The target was the DNA-binding transcriptional regulator BolA from Pseudomonadota.

Target sequence: MQSIQHQLEDRLETHFSPVFSEIVNESHMHNVPPGSESHFKVTLVSDKFDGLRLVKRHQEVYGLVADLMSGPIHALALHTMTAAEWDAKGAVPDSPDCRGGGR

Starting minibinder sequence: MLHANLFASIEHAEEAGEGLSDQDMKDAIDLFNRMNAMSREEAKAYLKKYGKKYEPSMDKVIERFEKILNQ

Co-folded model of the target and the binder:
Amino acid sequence: MQSIQHQLEDRLETHFSPVFSEIVNESHMHNVPPGSESHFKVTLVSDKFDGLRLVKRHQEVYGLVADLMSGPIHALALHTMTAAEWDAKGAVPDSPDCRGGGR
Amino acid sequence: MLHANLFASIEHAEEAGEGLSDQDMKDAIDLFNRMNAMSREEAKAYLKKYGKKYEPSMDKVIERFEKILNQ
């Protein structure tokens, strides 16, 4: 049986044909058993996001992995971009800070 | 199911035309990403401390987040 991370990788690659993808298991940053696969950060760069507003992009990803989200995955932090948006930033987005943000 | 309910608040704001600018929408999604990675109690504390620092156009989304977290 594939790991949760491999299942995410396979689905995202097949559906979005991403120019760049990064899936990070962040479970260790939380109070969960070692080896848990409950918290992920996903960065996904795909031209299939062209013309889609952010909510729509996220709806498509969450819909694609809905069974994983209703089961083992507790948190999936998505960062979605077109190739043009990614080139303009010049960097992969940072993981959310548990206490950071809107200071 | 917590993450689905929090994200549904953002979906509703989009569908209902609650007047979120593009930056407000990015902020709402960023806030959702942050809270979804926290425990429920951490997210409640975060929103209590920072929820009023967003633009007034975000008030309805923030209120829905608060209701969900307090259930």

All structures and binding effects described here were computed rather than measured.

## Design 1: M38A

With M38A installed, the design was predicted to be a far inferior binder to its parent, the starting sequence. Met38, in a binder loop, had rested against Cys98 of the target. Alanine lacks the reach of that flexible, nonpolar side chain, so lost packing was a plausible cause, although the variant could not be placed reliably on BolA. Met38 was retained.

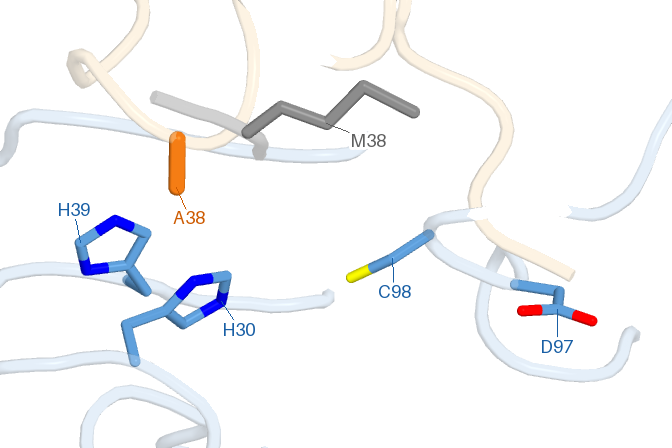
M38A overlaid on the parent's pose near target His39 and Cys98, with the old side chain gray, the new one orange and target residues blue. Each close-up shows one of several predicted models, with close polar atoms joined by dashes; the text goes by what most predictions agree on, which may be fewer bonds.

## Design 2: N33E

In terms of predicted binding, N33E was a step backward from the parent. Asn33, on the binder's second helix, had packed against target Ala77 and hydrogen-bonded to the backbone of Leu78, both in a strand. The variant gave no dependable pose, but glutamate is longer, charged and unable to donate a side-chain hydrogen bond, any of which could have spoiled the fit. Asn33 stayed.

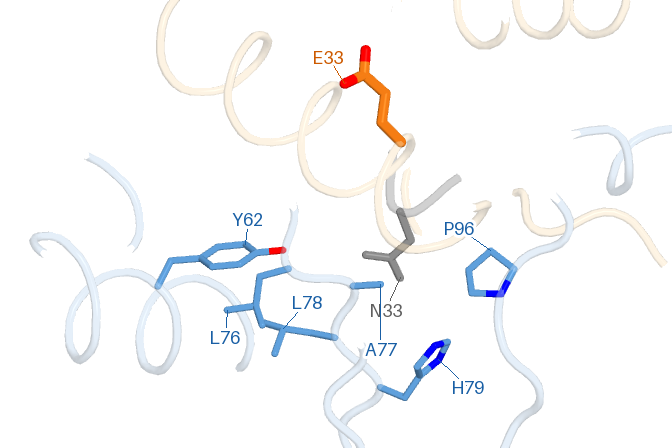
N33E overlaid on the parent's pose beside target Ala77 and Leu78.

## Design 3: K26R

With K26R, the modelled association with BolA improved. Lys26, on the binder's second helix, had lain against target Leu54. In a shifted pose, arginine kept that contact and added a salt bridge to target Glu85. It also came close to the positive charge of target Arg57, but the new ion pair apparently outweighed any repulsion. This design became the parent.

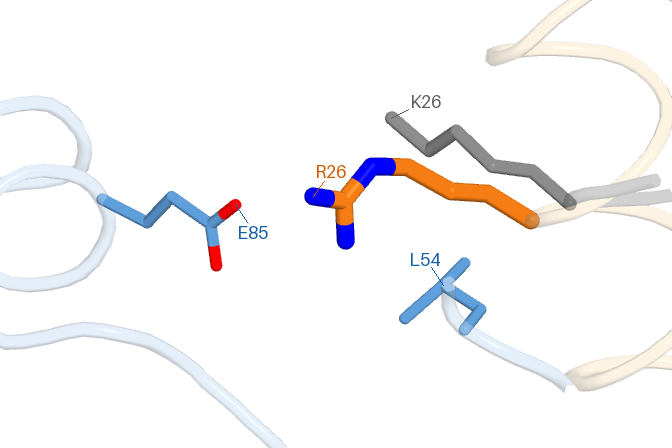
K26R with target Leu54 and Glu85.

## Design 4: Q23D

The mutation Q23D made the binder's computed hold on the target far looser. Neither glutamine nor aspartate at this second-helix position kept a steady contact with BolA, so direct interactions did not explain the loss. The pose moved, perhaps because of the added charge or aspartate's low preference for helices. The parent kept Gln23.

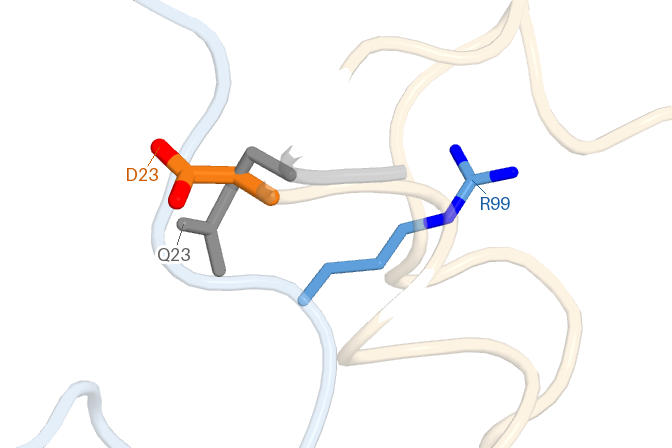
Q23D with target Arg99.

## Design 5: F32D

When F32D was tried, predicted binding dropped sharply. Phe32, on the binder's second helix, had packed against the ring of target Tyr62. No trustworthy arrangement emerged for the variant. A short carboxylate is costly to remove from water and was probably a poor partner for that aromatic surface. The mutation was discarded.

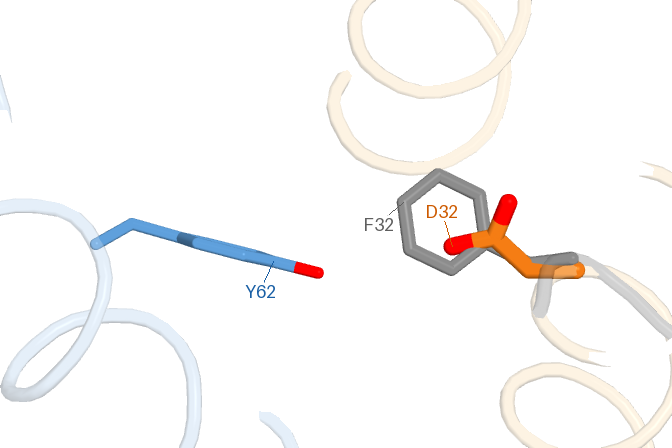
F32D with target Tyr62.

## Design 6: E11Y

The E11Y variant was expected to bind much more weakly than the parent. Glu11, on the binder's first helix, had both touched and hydrogen-bonded to target Gln59. With tyrosine, the complex was poorly defined. The bulky ring presumably could not put a hydrogen-bond acceptor where the carboxylate had been, and Glu11 was kept.

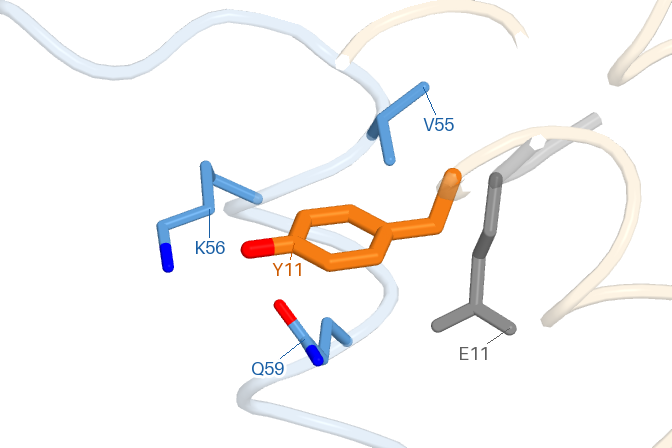
E11Y with target Val55, Lys56 and Gln59.

## Design 7: E11K

Carrying E11K, the design was predicted to be an inferior binder. Lysine lay against target Val55 and Gln59 but did not reproduce glutamate's hydrogen bond. The pose also shifted, separating binder Met25 from target Val55 and binder Ile29 from target His58. Together with the tyrosine result, this suggested that position 11 needed a well-placed acceptor more than it needed bulk. The parent was unchanged.

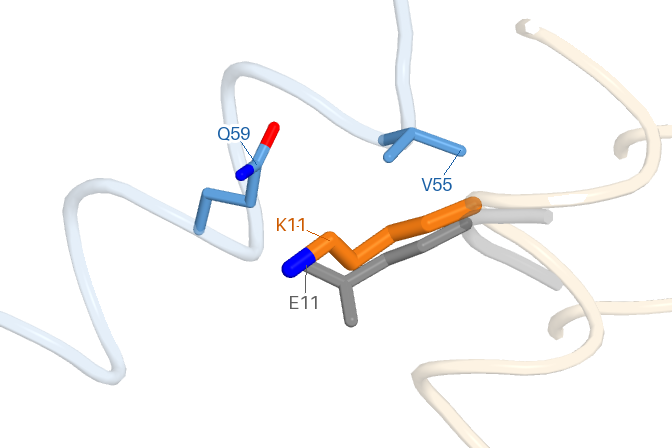
E11K with target Val55 and Gln59.

## Design 8: F32M

For computed binding, F32M was an improvement over the parent. Methionine only grazed target Tyr62, where phenylalanine had made fuller contact, so local packing did not account for the gain. A flexible side chain may have let the binder settle into its altered pose while preserving the nonpolar character that aspartate had removed. F32M was carried forward with K26R.

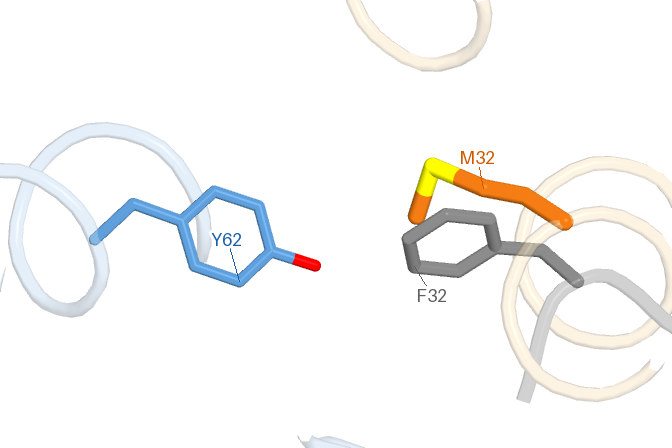
F32M with target Tyr62.

## Design 9: I10L/E14D/Y50V

With I10L/E14D/Y50V, the predicted association strengthened. On the binder's first helix, Leu10 brushed target Val55 as isoleucine had, while Asp14 preserved glutamate's packing against target Arg53 and Val55 and its salt bridge to Arg53. Position 50, on the third helix, had no lasting contact with BolA before or after. These unchanged contacts left the gain unexplained, and no single mutation could be credited. All three passed into the parent.

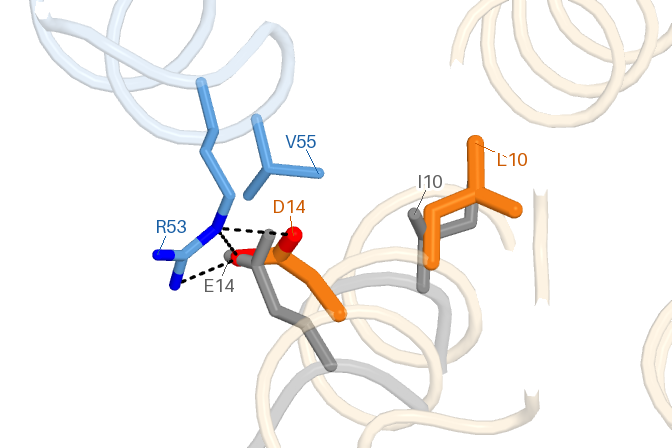
E14D and I10L with target Arg53 and Val55.

## Design 10: E11V/D14E/N33Q

The combination E11V/D14E/N33Q greatly loosened the modelled hold on BolA and left the pose uncertain. Valine could not supply binder Glu11's hydrogen bond to target Gln59, and glutamine lengthened the side chain that had bonded to the backbone of target Leu78. D14E restored a residue that had already paired with target Arg53, making it the least likely cause, but the effects were not separated. None was adopted.

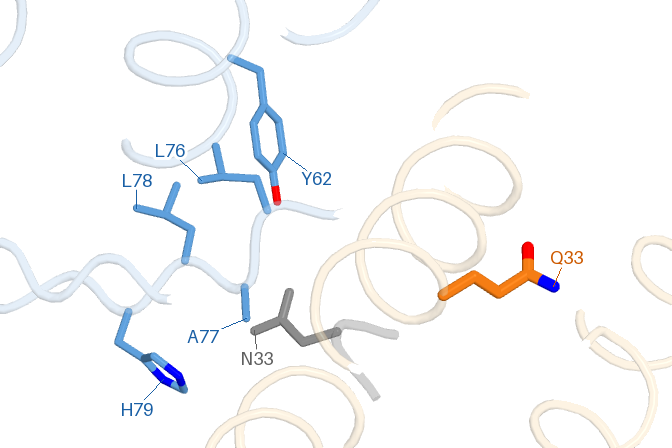
N33Q overlaid on the parent's pose near target Ala77, Leu78 and His79.

## Design 11: H3M

With H3M in place, the design was computed to be a much poorer binder. His3, early in the binder's first helix, had nestled against target Tyr62 and Met69. The variant had no reliable pose to inspect, but the result suggested that a flat, partly polar ring suited this site better than a flexible, nonpolar chain. His3 was retained.

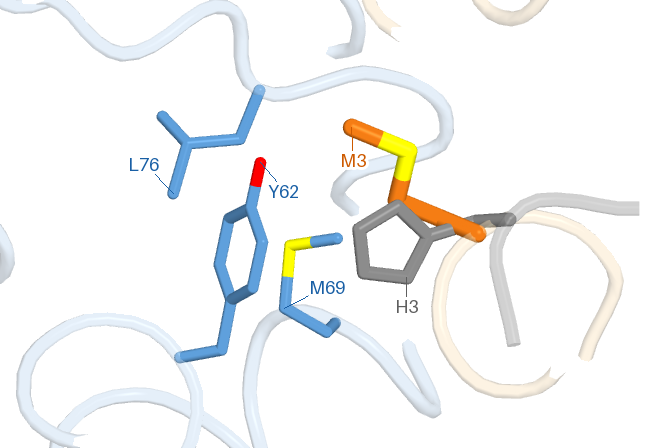
H3M with target Tyr62, Met69 and Leu76.

## Design 12: N33H

In predicted binding, N33H was a long step backward from the parent. No convincing complex formed to show what became of binder Asn33's contacts with target Ala77 and Leu78. Histidine can form hydrogen bonds, but its ring is larger and presents them at different angles. As with glutamate, the likely problem was a mismatch with the fixed geometry of the target backbone. Asn33 remained.

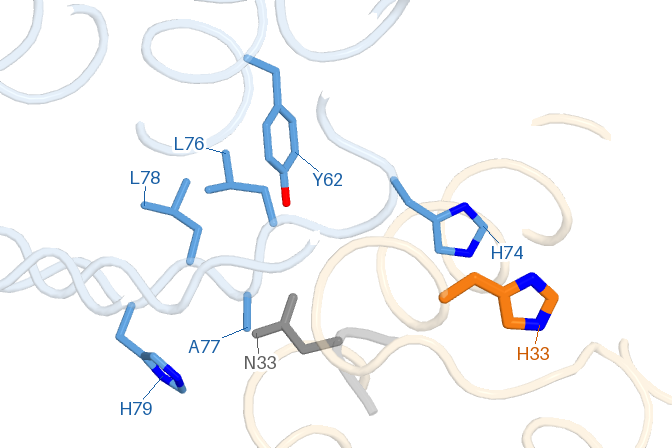
N33H overlaid on the parent's pose near target Leu76, Ala77 and Leu78.

## Design 13: L10Y

With L10Y, the modelled association deteriorated severely. Binder Leu10 had made only glancing contact with target Val55, which seemed too little to explain so large an effect, and the variant's placement was unresolved. Since isoleucine and leucine had both been accommodated, the larger ring may have disturbed packing around the binder's first helix. The parent kept Leu10.

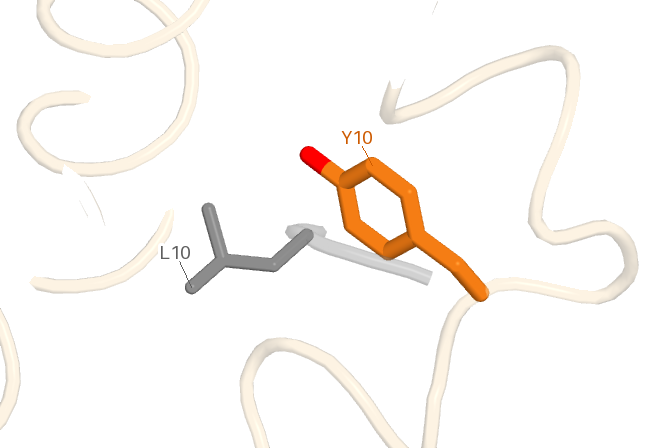
L10Y overlaid on the parent's pose, with no target residue near enough to draw.

## Design 14: D27I

When D27I was tried, computed binding held steady. Neither aspartate nor isoleucine at this position on the binder's second helix engaged BolA consistently. That probably explained why an acid could be exchanged for a branched hydrocarbon with so little consequence. The mutation was not carried forward.

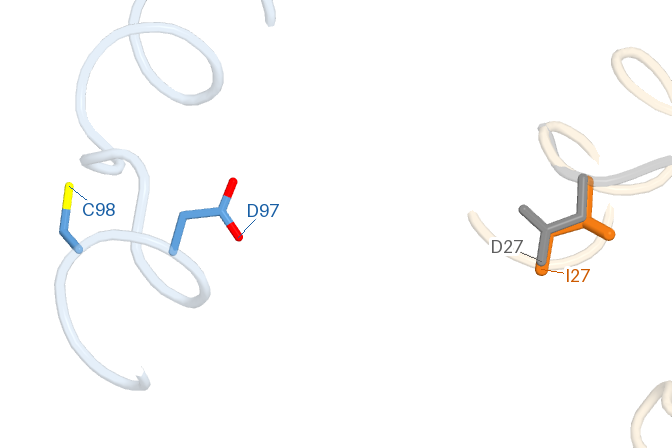
D27I with target Asp97 and Cys98.

## Design 15: M1S

The M1S variant was expected to bind more tightly than the parent. The binder's first residue lay in a terminal loop and formed no persistent contact with BolA as either methionine or serine. A small polar residue may have suited the chain end better, but the interface offered no explanation. This design became the parent.

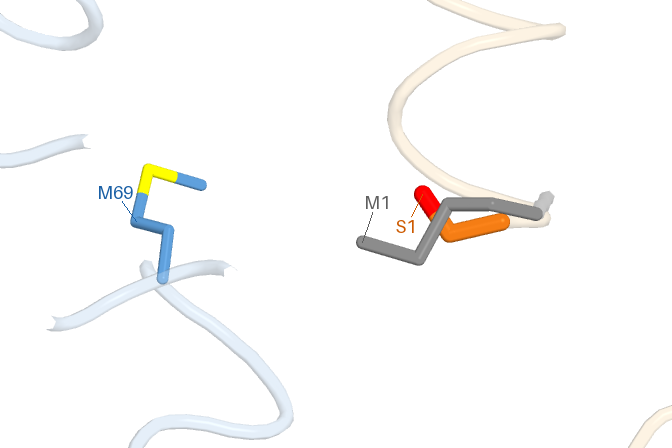
M1S with target Met69.

## Design 16: D30Q

With D30Q installed, the design was predicted to be an equivalent binder. Asp30, on the binder's second helix, had just skimmed target His79, and glutamine did the same. So marginal a contact apparently depended little on charge or side-chain length. The parent retained Asp30.

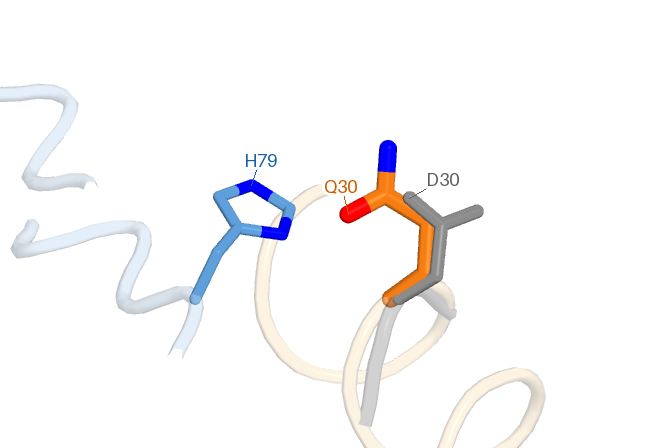
D30Q with target His79.

## Design 17: M25I

In modelled binding, M25I was a large setback. Like methionine, isoleucine on the binder's second helix packed against target Leu54 and Val55, but the pose changed. Binder Leu10 gained packing against target Val55, whereas binder Asp14 lost its packing against target Arg53. Binder Arg26 moved away from the like charge of target Arg57 but also lost a hydrogen bond to the backbone of target Thr80.

Isoleucine branches close to the main chain, and fitting that shape against the same patch may have displaced contacts elsewhere. Met25 was kept.

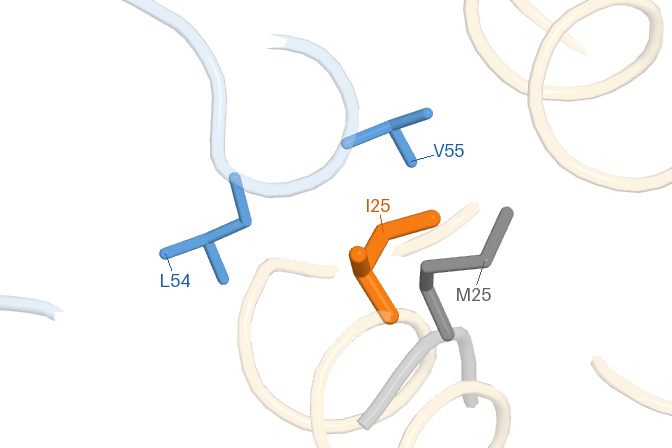
M25I with target Leu54 and Val55.

## Design 18: N5Q

With N5Q, the predicted association was about the same as the parent's. Position 5, on the binder's first helix, had no stable contact with BolA in either form. Lengthening an amide side chain by one methylene presumably mattered little there, and the parent stood.

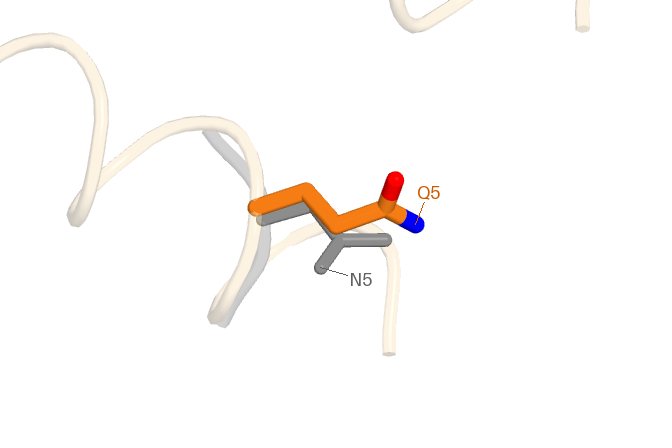
N5Q, with no target residue near enough to draw.

## The resulting binder

The best design was Design 15, which carried M1S/I10L/E14D/K26R/F32M/Y50V and was predicted to bind far better than the starting sequence, with a confidently modelled interface.

Final sequence: SLHANLFASLEHADEAGEGLSDQDMRDAIDLMNRMNAMSREEAKAYLKKVGKKYEPSMDKVIERFEKILNQ

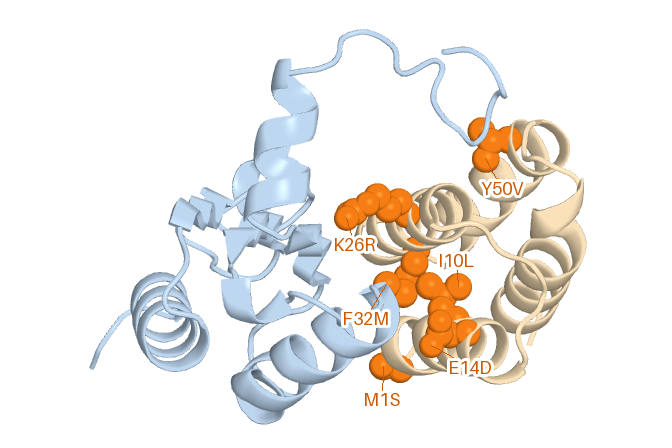
The final complex, with BolA pale blue, the binder pale orange and side chains that differ from the start as orange spheres.

## What the predictions favored for BolA

The predictions favored nonpolar packing against the target's helical surface, bordered by well-placed polar groups. Binder Phe7 covered target His58, Gln59 and Tyr62, and binder Ile29 met target Leu54 and His58, although neither was varied. Unbranched Met25 was preferred to isoleucine against target Leu54 and Val55, and the ring of binder His3 to methionine against target Tyr62 and Met69. At binder position 32, methionine fared best and aspartate worst.

Among polar positions, the predictions favored binder Glu11 as a hydrogen-bond partner for target Gln59, and the short amide of binder Asn33 for the backbone of target Leu78. An acid at binder position 14 paired with target Arg53, and binder Arg26 reached both Glu85 and the Thr80 backbone of the target. The backbone of binder Ala37 added a hydrogen bond to target His30.

The changes to avoid in the binder were replacing Glu11 or Asn33, or introducing tyrosine at position 10, aspartate at 23 or alanine at 38. Positions 5, 27 and 30 tolerated the mutations tried. A lack of contact did not guarantee a neutral result, however, since positions 1 and 23 both altered predicted binding without steadily touching BolA.